# Nanobody design against a thioredoxin domain-containing protein

The target is a thioredoxin domain-containing protein from Panagrolaimidae.

Target sequence: MSFFRSAASGVRSLFSATRGTTPPRVSTPPTIQKQTRRYCDEAPEHKIICIEDYDQFRDAVLNSSYPVLVAFHADWSGPCQMYIPRVENAAMHYDLLTVAKVNIDYCSDVAQEYGVENVPTLISFNHGEEISRSEGVLEEDNLYNLCEHIIEHVHQ

Starting nanobody, numbered sequentially along the chain: QVQLQESGGGLVQAGGSLRLSCAVSGSIENIVAEGWYRQAPGKQREFVASIPRDGSIKYRDSVKGRFTISRDNAKNTVYLQMNSLKPEDTAVYYCNAAAFDEESALLVKLYWGQGTQVTVSS

Here is the predicted structure of the unmutated complex.
Amino acid sequence: MSFFRSAASGVRSLFSATRGTTPPRVSTPPTIQKQTRRYCDEAPEHKIICIEDYDQFRDAVLNSSYPVLVAFHADWSGPCQMYIPRVENAAMHYDLLTVAKVNIDYCSDVAQEYGVENVPTLISFNHGEEISRSEGVLEEDNLYNLCEHIIEHVHQ
Amino acid sequence: QVQLQESGGGLVQAGGSLRLSCAVSGSIENIVAEGWYRQAPGKQREFVASIPRDGSIKYRDSVKGRFTISRDNAKNTVYLQMNSLKPEDTAVYYCNAAAFDEESALLVKLYWGQGTQVTVSS
């Protein structure tokens, strides 16, 4: 029998979706046509956000008017390489849900503040408040259940 | 399951050099990356350098060209050579390792040393 070693409870409350379930369309990024940063260049600019420092985390996550699913990851982590695209794909089914990717090397201060000691780790936020977290790779159904619970929390 | 012991910290004048060492022991076969981080009083921890077992070495922009991370596989020791030190480099420096969890290969855990003080005086 294995336990999750999460520092926080799993899903803390119920939430509901506030918008339709249609994934957002990819928008053309205005200024990054020649950028070669591989892990962020493939994401839609407003739905999937790559966090590079604490100021960006504050603006995109803590100050967001929408729920944000924060994915802590590292380039050297094989599990992250397989899992993060699945998180992105699942979140695209929820118009109100933003994914913020936090690289724990570049954003060690964010990782320290939220006690992230394992990757991958997902932490969901609503109005700057942590509402749930999950360590490790979730099975597909559980990942969708997580997204649903985030959306249900927003409506309650 | 991974233990880390830093050494080599101390007091140095601006422009000087120090070399930090990190002895790594335990389940080293599971390690995927080692690195160095630092934390100044009243500030949050910040990344300094990483040396993945399979991948490119990375540095914080403010230390590029001045700091060099390296690993001696025969000694299981990670080094941080710090040249042209500045007062803003003053901090406790922590060695870090990331290793696959023994119960789940789909989870990578972070391990930390206790830190070594580096003080750069003007």

Every structure and binding outcome here is computed rather than measured.

## The loops around the target's Trp76

Is the F100Y/V108I/K109T/L110N variant predicted to bind less well than the starting sequence? Yes, far less well, and it has no reliable pose. In the starting CDR3, Phe100 rests on the target's Pro79. Binder Val108 and Leu110 both touch the target's Trp76, and their backbones hydrogen-bond to its Val119 and Glu117, respectively. Polar asparagine may suit this greasy patch poorly, but no single mutation can be blamed.

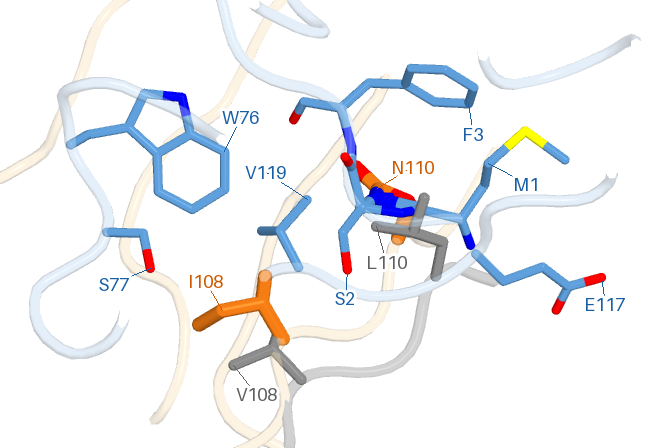
V108I and L110N near the target's Trp76, Glu117 and Val119, with old side chains gray, new ones orange and target residues blue. The close-ups each come from a single predicted structure, whose polar contacts are dashed; only those that persist from model to model count as bonds in the text.

Could you check whether L106D gives the target a stronger predicted partner? No, a much weaker one, with no convincing placement. Binder Leu106 lies against the target's Val137. Aspartate trades that nonpolar contact for a charge, a cost this particular parent sequence seems unable to absorb.

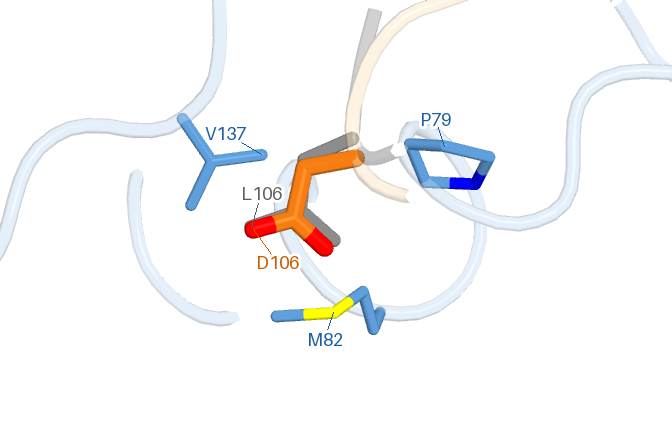
L106D laid onto the earlier pose, near the target's Pro79, Met82 and Val137.

With P52R, is predicted binding tightened or loosened? Tightened, by the look of it. In CDR2, arginine keeps proline's contact with the target's Trp76, while the pose shifts. The binder's framework Tyr37 gives up its hydrogen bond to target Asp105 and gains one to the backbone of Ser108, and binder Gln39 loses its bond to target Gln112. A positive charge may suit this acidic neighbourhood, though the shift makes the cause hard to isolate. P52R enters the parent sequence, the best design so far.

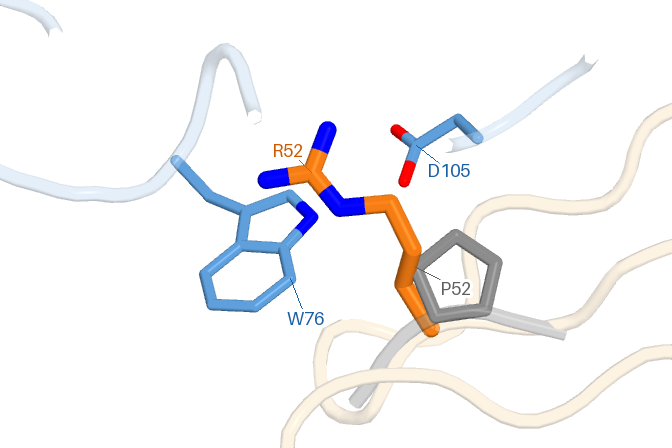
P52R beside the target's Trp76 and Asp105, with the old binder laid onto the new pose.

## The CDR3 strand

Suppose you need a binder at least as good as the parent sequence: is V108K predicted to clear that bar? No, it falls far short, and its pose is uncertain. Binder Val108 nestles against the target's Trp76 and Val119. Valine is compact and favors an extended backbone, whereas lysine probably forces a long, charged chain into a nonpolar space.

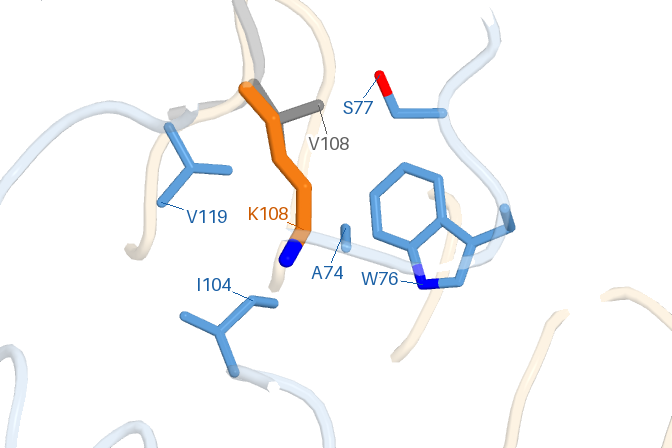
V108K laid onto the earlier pose, near the target's Trp76, Ile104 and Val119.

For L110F, which way does predicted binding move? Sharply downward, leaving no dependable pose. Binder Leu110 now sits against the target's Ile104 and Glu117. Phenylalanine is also hydrophobic, so the likely trouble is the size and shape of its rigid ring.

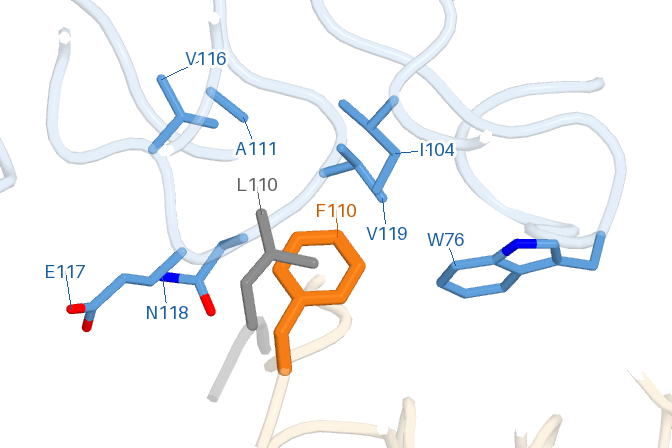
L110F among the target's Trp76, Ile104, Val116 and Glu117.

With K58Y/N96S/V108I/L110A in place, would the modelled binder hold on more firmly? No, far less firmly, and it finds no clear placement. In the parent sequence, Lys58 touches the target's Tyr106 and Asn96 hydrogen-bonds to its Ser108. The variant alters both while enlarging binder residue 108 and shrinking residue 110. Lost packing is plausible, but the effects cannot be separated.

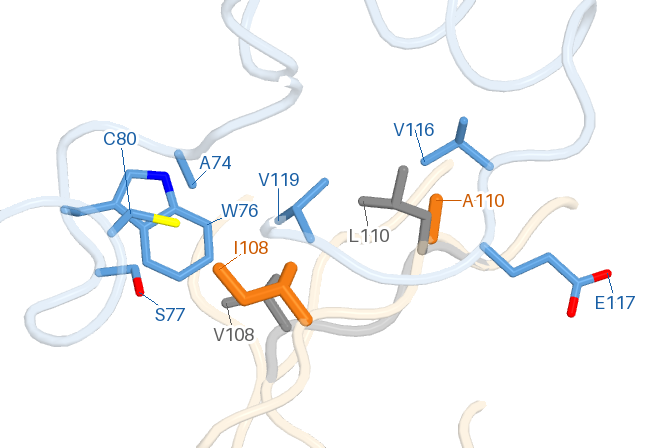
V108I and L110A laid onto the earlier pose, near the target's Trp76, Glu117 and Val119.

Is L110K expected to bind less well than the parent sequence? Yes, much less well, again without a trustworthy pose. The target's Glu117 might look like a partner for lysine, but the hydrogen bonding there runs between backbones. The binder's leucine side chain leans on target Ile104, where a charge is probably unwelcome.

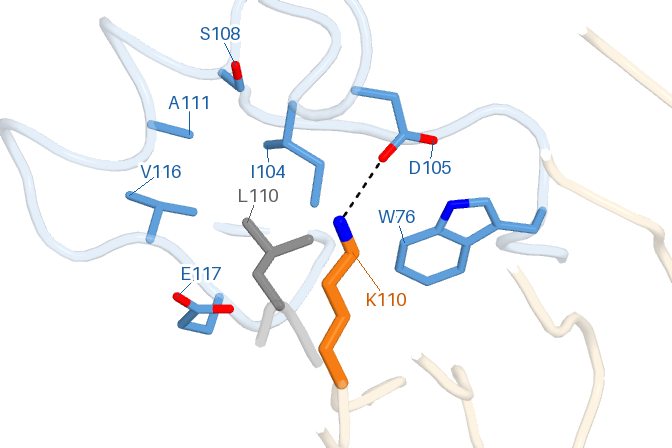
L110K near the target's Ile104, Asp105, Val116 and Glu117.

Does L106V give the target a stronger partner in the model? Yes, a stronger one. In the current pose, binder Leu106 touches the target's Pro79. Valine keeps that contact and adds the target's Val137, suggesting that the shorter, branched side chain settles more neatly here. L106V is carried forward.

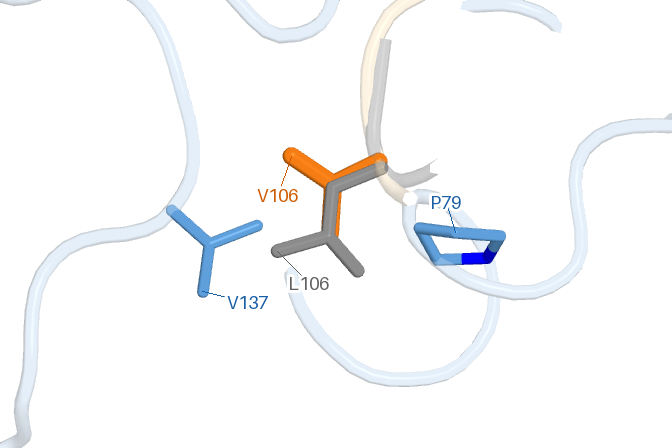
L106V beside the target's Pro79 and Val137.

## CDR1 and the neighbouring loops

Does V32L tighten or loosen predicted binding? It loosens it greatly, and no credible pose remains. Binder Val32 presses against the target's Trp76. Leucine is only one carbon larger but branches farther from the backbone, so it may crowd the ring or disturb CDR1.

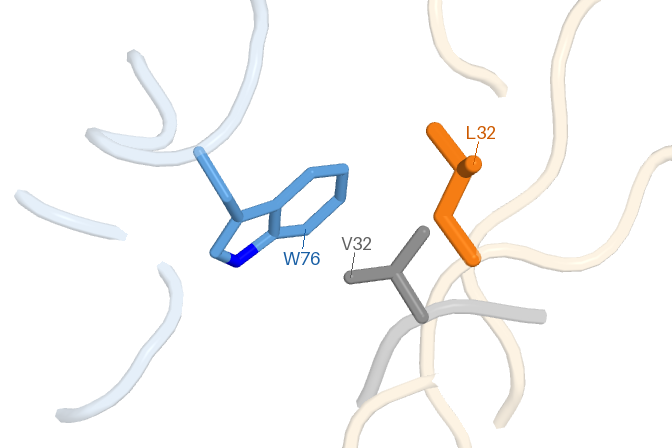
V32L beside the target's Trp76.

Is I31V predicted to be at least as good as the parent sequence? Yes, and it surpasses it. Neither isoleucine nor valine at this CDR1 position makes steady contact with the target, so the contacts do not explain the gain. I31V joins the parent sequence.

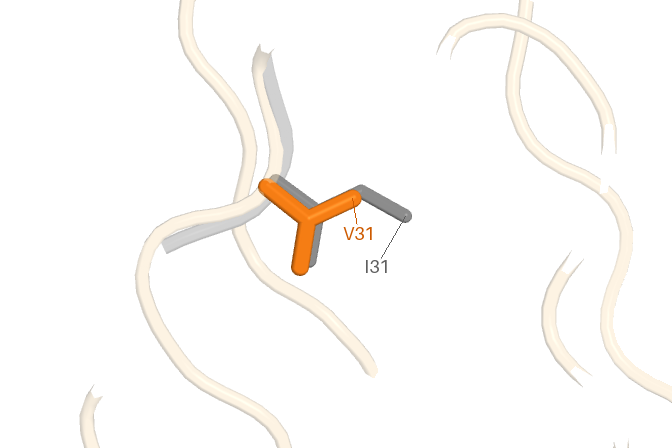
I31V, with no target residue close enough to be drawn.

In which direction does A33V/E34V/V106D/L110I move predicted binding? Upward. Binder Ala33 only grazes the target's Asp105, whereas Val33 rests on both Asp105 and Trp76. Binder Val34 reaches the target's Phe3, where glutamate had no steady contact. Ile110 preserves leucine's packing and backbone bonding, while binder Asp106 keeps target Pro79 but loses Val137. The binder's Asn96 also loses its hydrogen bond to target Ser108.

The added nonpolar contact in CDR1 may outweigh these losses, although no mutation can claim the credit alone. Aspartate at binder position 106, so damaging earlier, is tolerated in this changed setting. All four mutations are kept.

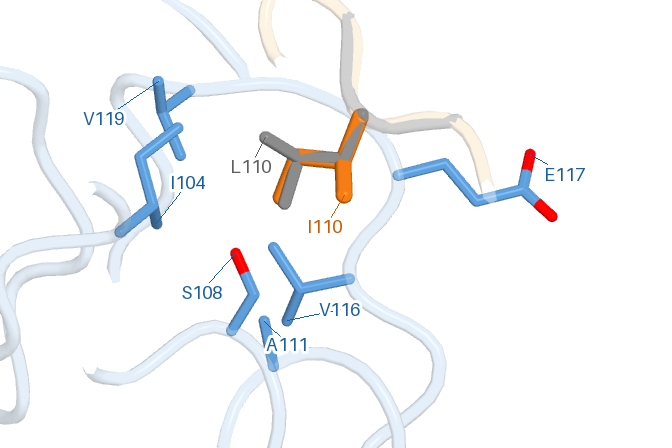
L110I near the target's Ile104, Val116 and Glu117, with the old binder laid onto the new pose.

Would E29D/S50E/V108A/I110V make the modelled binder grip more firmly? No, far less firmly. Binder Asp29 gains a salt bridge to the target's Arg5, but Glu50 places a negative charge close to the target's Asp105. Binder Ala108 stops packing against target Val119, and Val110 exchanges target Ile104 for Trp76, though both keep their backbone hydrogen bonds. Repulsion and thinner packing could each contribute, and the new salt bridge does not rescue the variant.

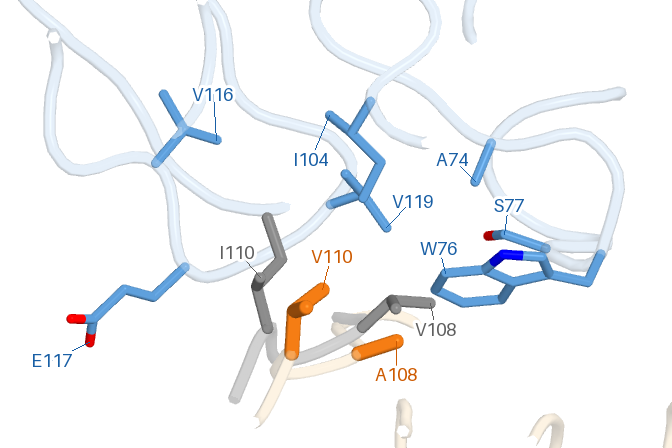
V108A and I110V near the target's Trp76, Ile104, Glu117 and Val119.

## The rim and core of the interface

Is E29S/R53S/K109R/I110L predicted to bind less well than the parent sequence? No, about as well. The pose shifts, and binder residue 53 leaves the target's Ser2 and Phe3 for Arg12, Ser13 and Leu14. Binder Ser29 makes a backbone hydrogen bond to target Ser13. In CDR3, Arg109 only skims the target, as lysine did, and Leu110 keeps isoleucine's contacts. The target's N-terminal segment seems to allow alternative arrangements of similar value. The parent sequence stays.

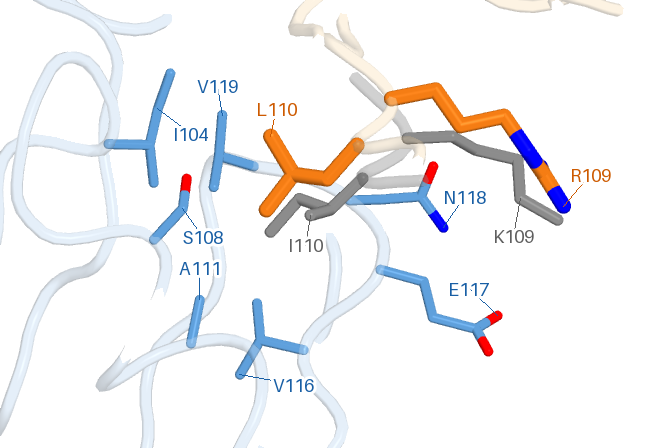
I110L and K109R near the target's Ile104, Glu117 and Asn118.

Can A105F/L107Y/K109N/I110R offer the target a stronger predicted partner? No, a far weaker one, with no settled pose. Binder Ala105 and Lys109 have only glancing contacts, while Leu107 lies against the target's Asn118. Arginine at binder position 110 is a reasonable suspect, since lysine alone failed there, but the new aromatic rings could also disrupt CDR3.

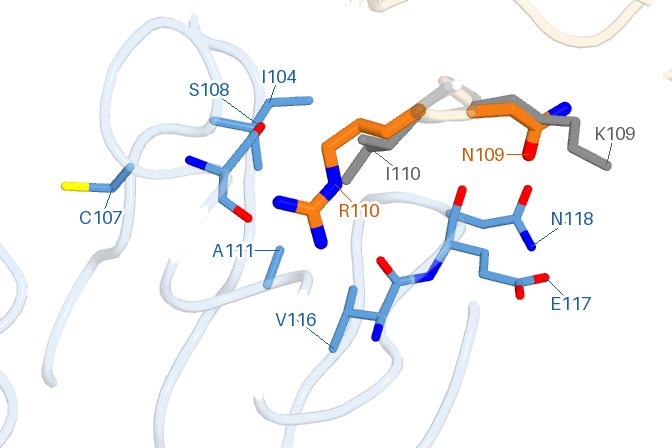
I110R and K109N laid onto the earlier pose, near the target's Ile104, Glu117 and Asn118.

With R52H, is predicted binding tighter or looser? Seemingly neither. By now, binder Arg52 forms salt bridges with the target's Asp75 and Asp105. Histidine gives these up and merely brushes the target's Phe3 and Trp76. The bridges therefore look dispensable, perhaps because exposed charges interact nearly as well with water. Arg52 is retained.

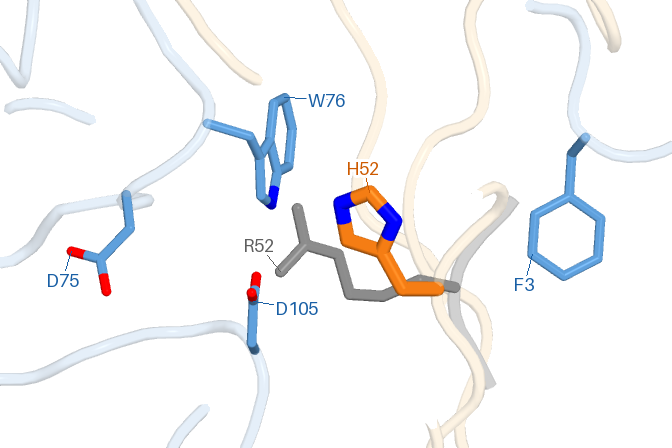
R52H near the target's Phe3, Asp75, Trp76 and Asp105.

Is I110L alone expected to meet the standard of the parent sequence? Yes, it roughly matches it. Leucine keeps the packing against the target's Ile104 and Glu117 and the backbone bonding to Glu117, while binder Asn96 regains its hydrogen bond to target Ser108. The two isomers appear interchangeable here, so L110I probably contributed little to the earlier combined gain. Ile110 stays.

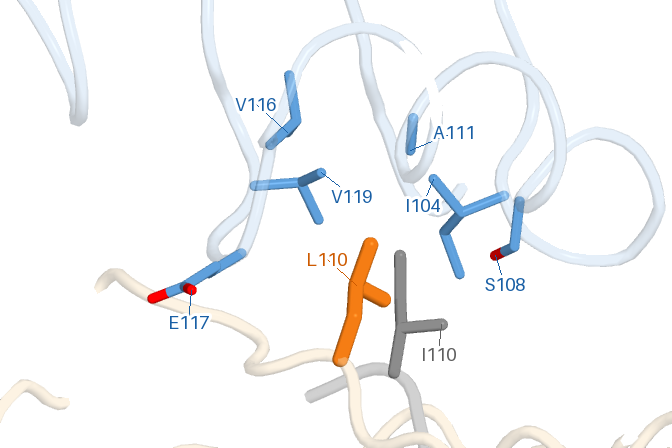
I110L near the target's Ile104, Val116 and Glu117.

## What this target wants

The best design differs from the start by I31V/A33V/E34V/P52R/L106D/L110I. It is predicted to bind far better, with a confidently modelled interface.

Final sequence: QVQLQESGGGLVQAGGSLRLSCAVSGSIENVVVVGWYRQAPGKQREFVASIRRDGSIKYRDSVKGRFTISRDNAKNTVYLQMNSLKPEDTAVYYCNAAAFDEESADLVKIYWGQGTQVTVSS

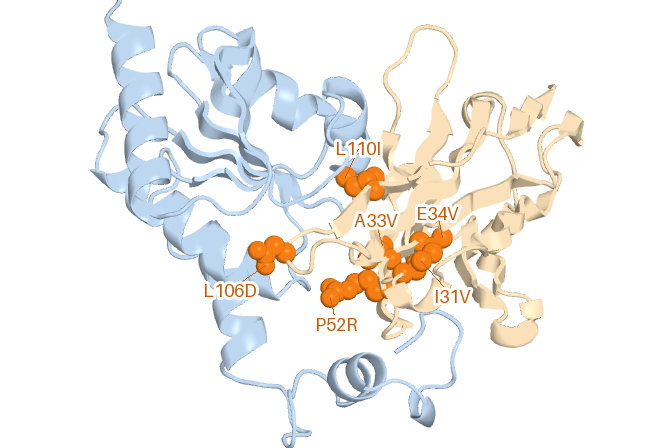
The final complex, with the target pale blue, the binder pale orange and side chains that differ from the start shown as orange spheres.

The predictions favor a CDR3 strand paired with the backbone of the target's Glu117 and Val119, supported by closely fitted aliphatic side chains. That means valine at binder position 108, and leucine or isoleucine at 110. The target's Trp76 gathers binder Val32, Val33, Ala98, Phe100 and Val108 around it. Its Phe3 meets binder Val31 and Val34 in the final model, though this segment's placement varies. The binder's framework Tyr37, Arg45 and Phe47 cover the target's stretch from Tyr106 to Gln112.

There is more freedom elsewhere. At binder position 52, arginine is favored over proline, and histidine later does about as well. At binder position 106, valine is favored over leucine, while aspartate depends on the surrounding sequence.

The predictions argue against lysine at binder positions 108 or 110, phenylalanine at 110 and leucine at 32. Shrinking 108 and 110 together, or placing an acid beside the target's Asp105, also looks risky, although those changes were tested only in combination.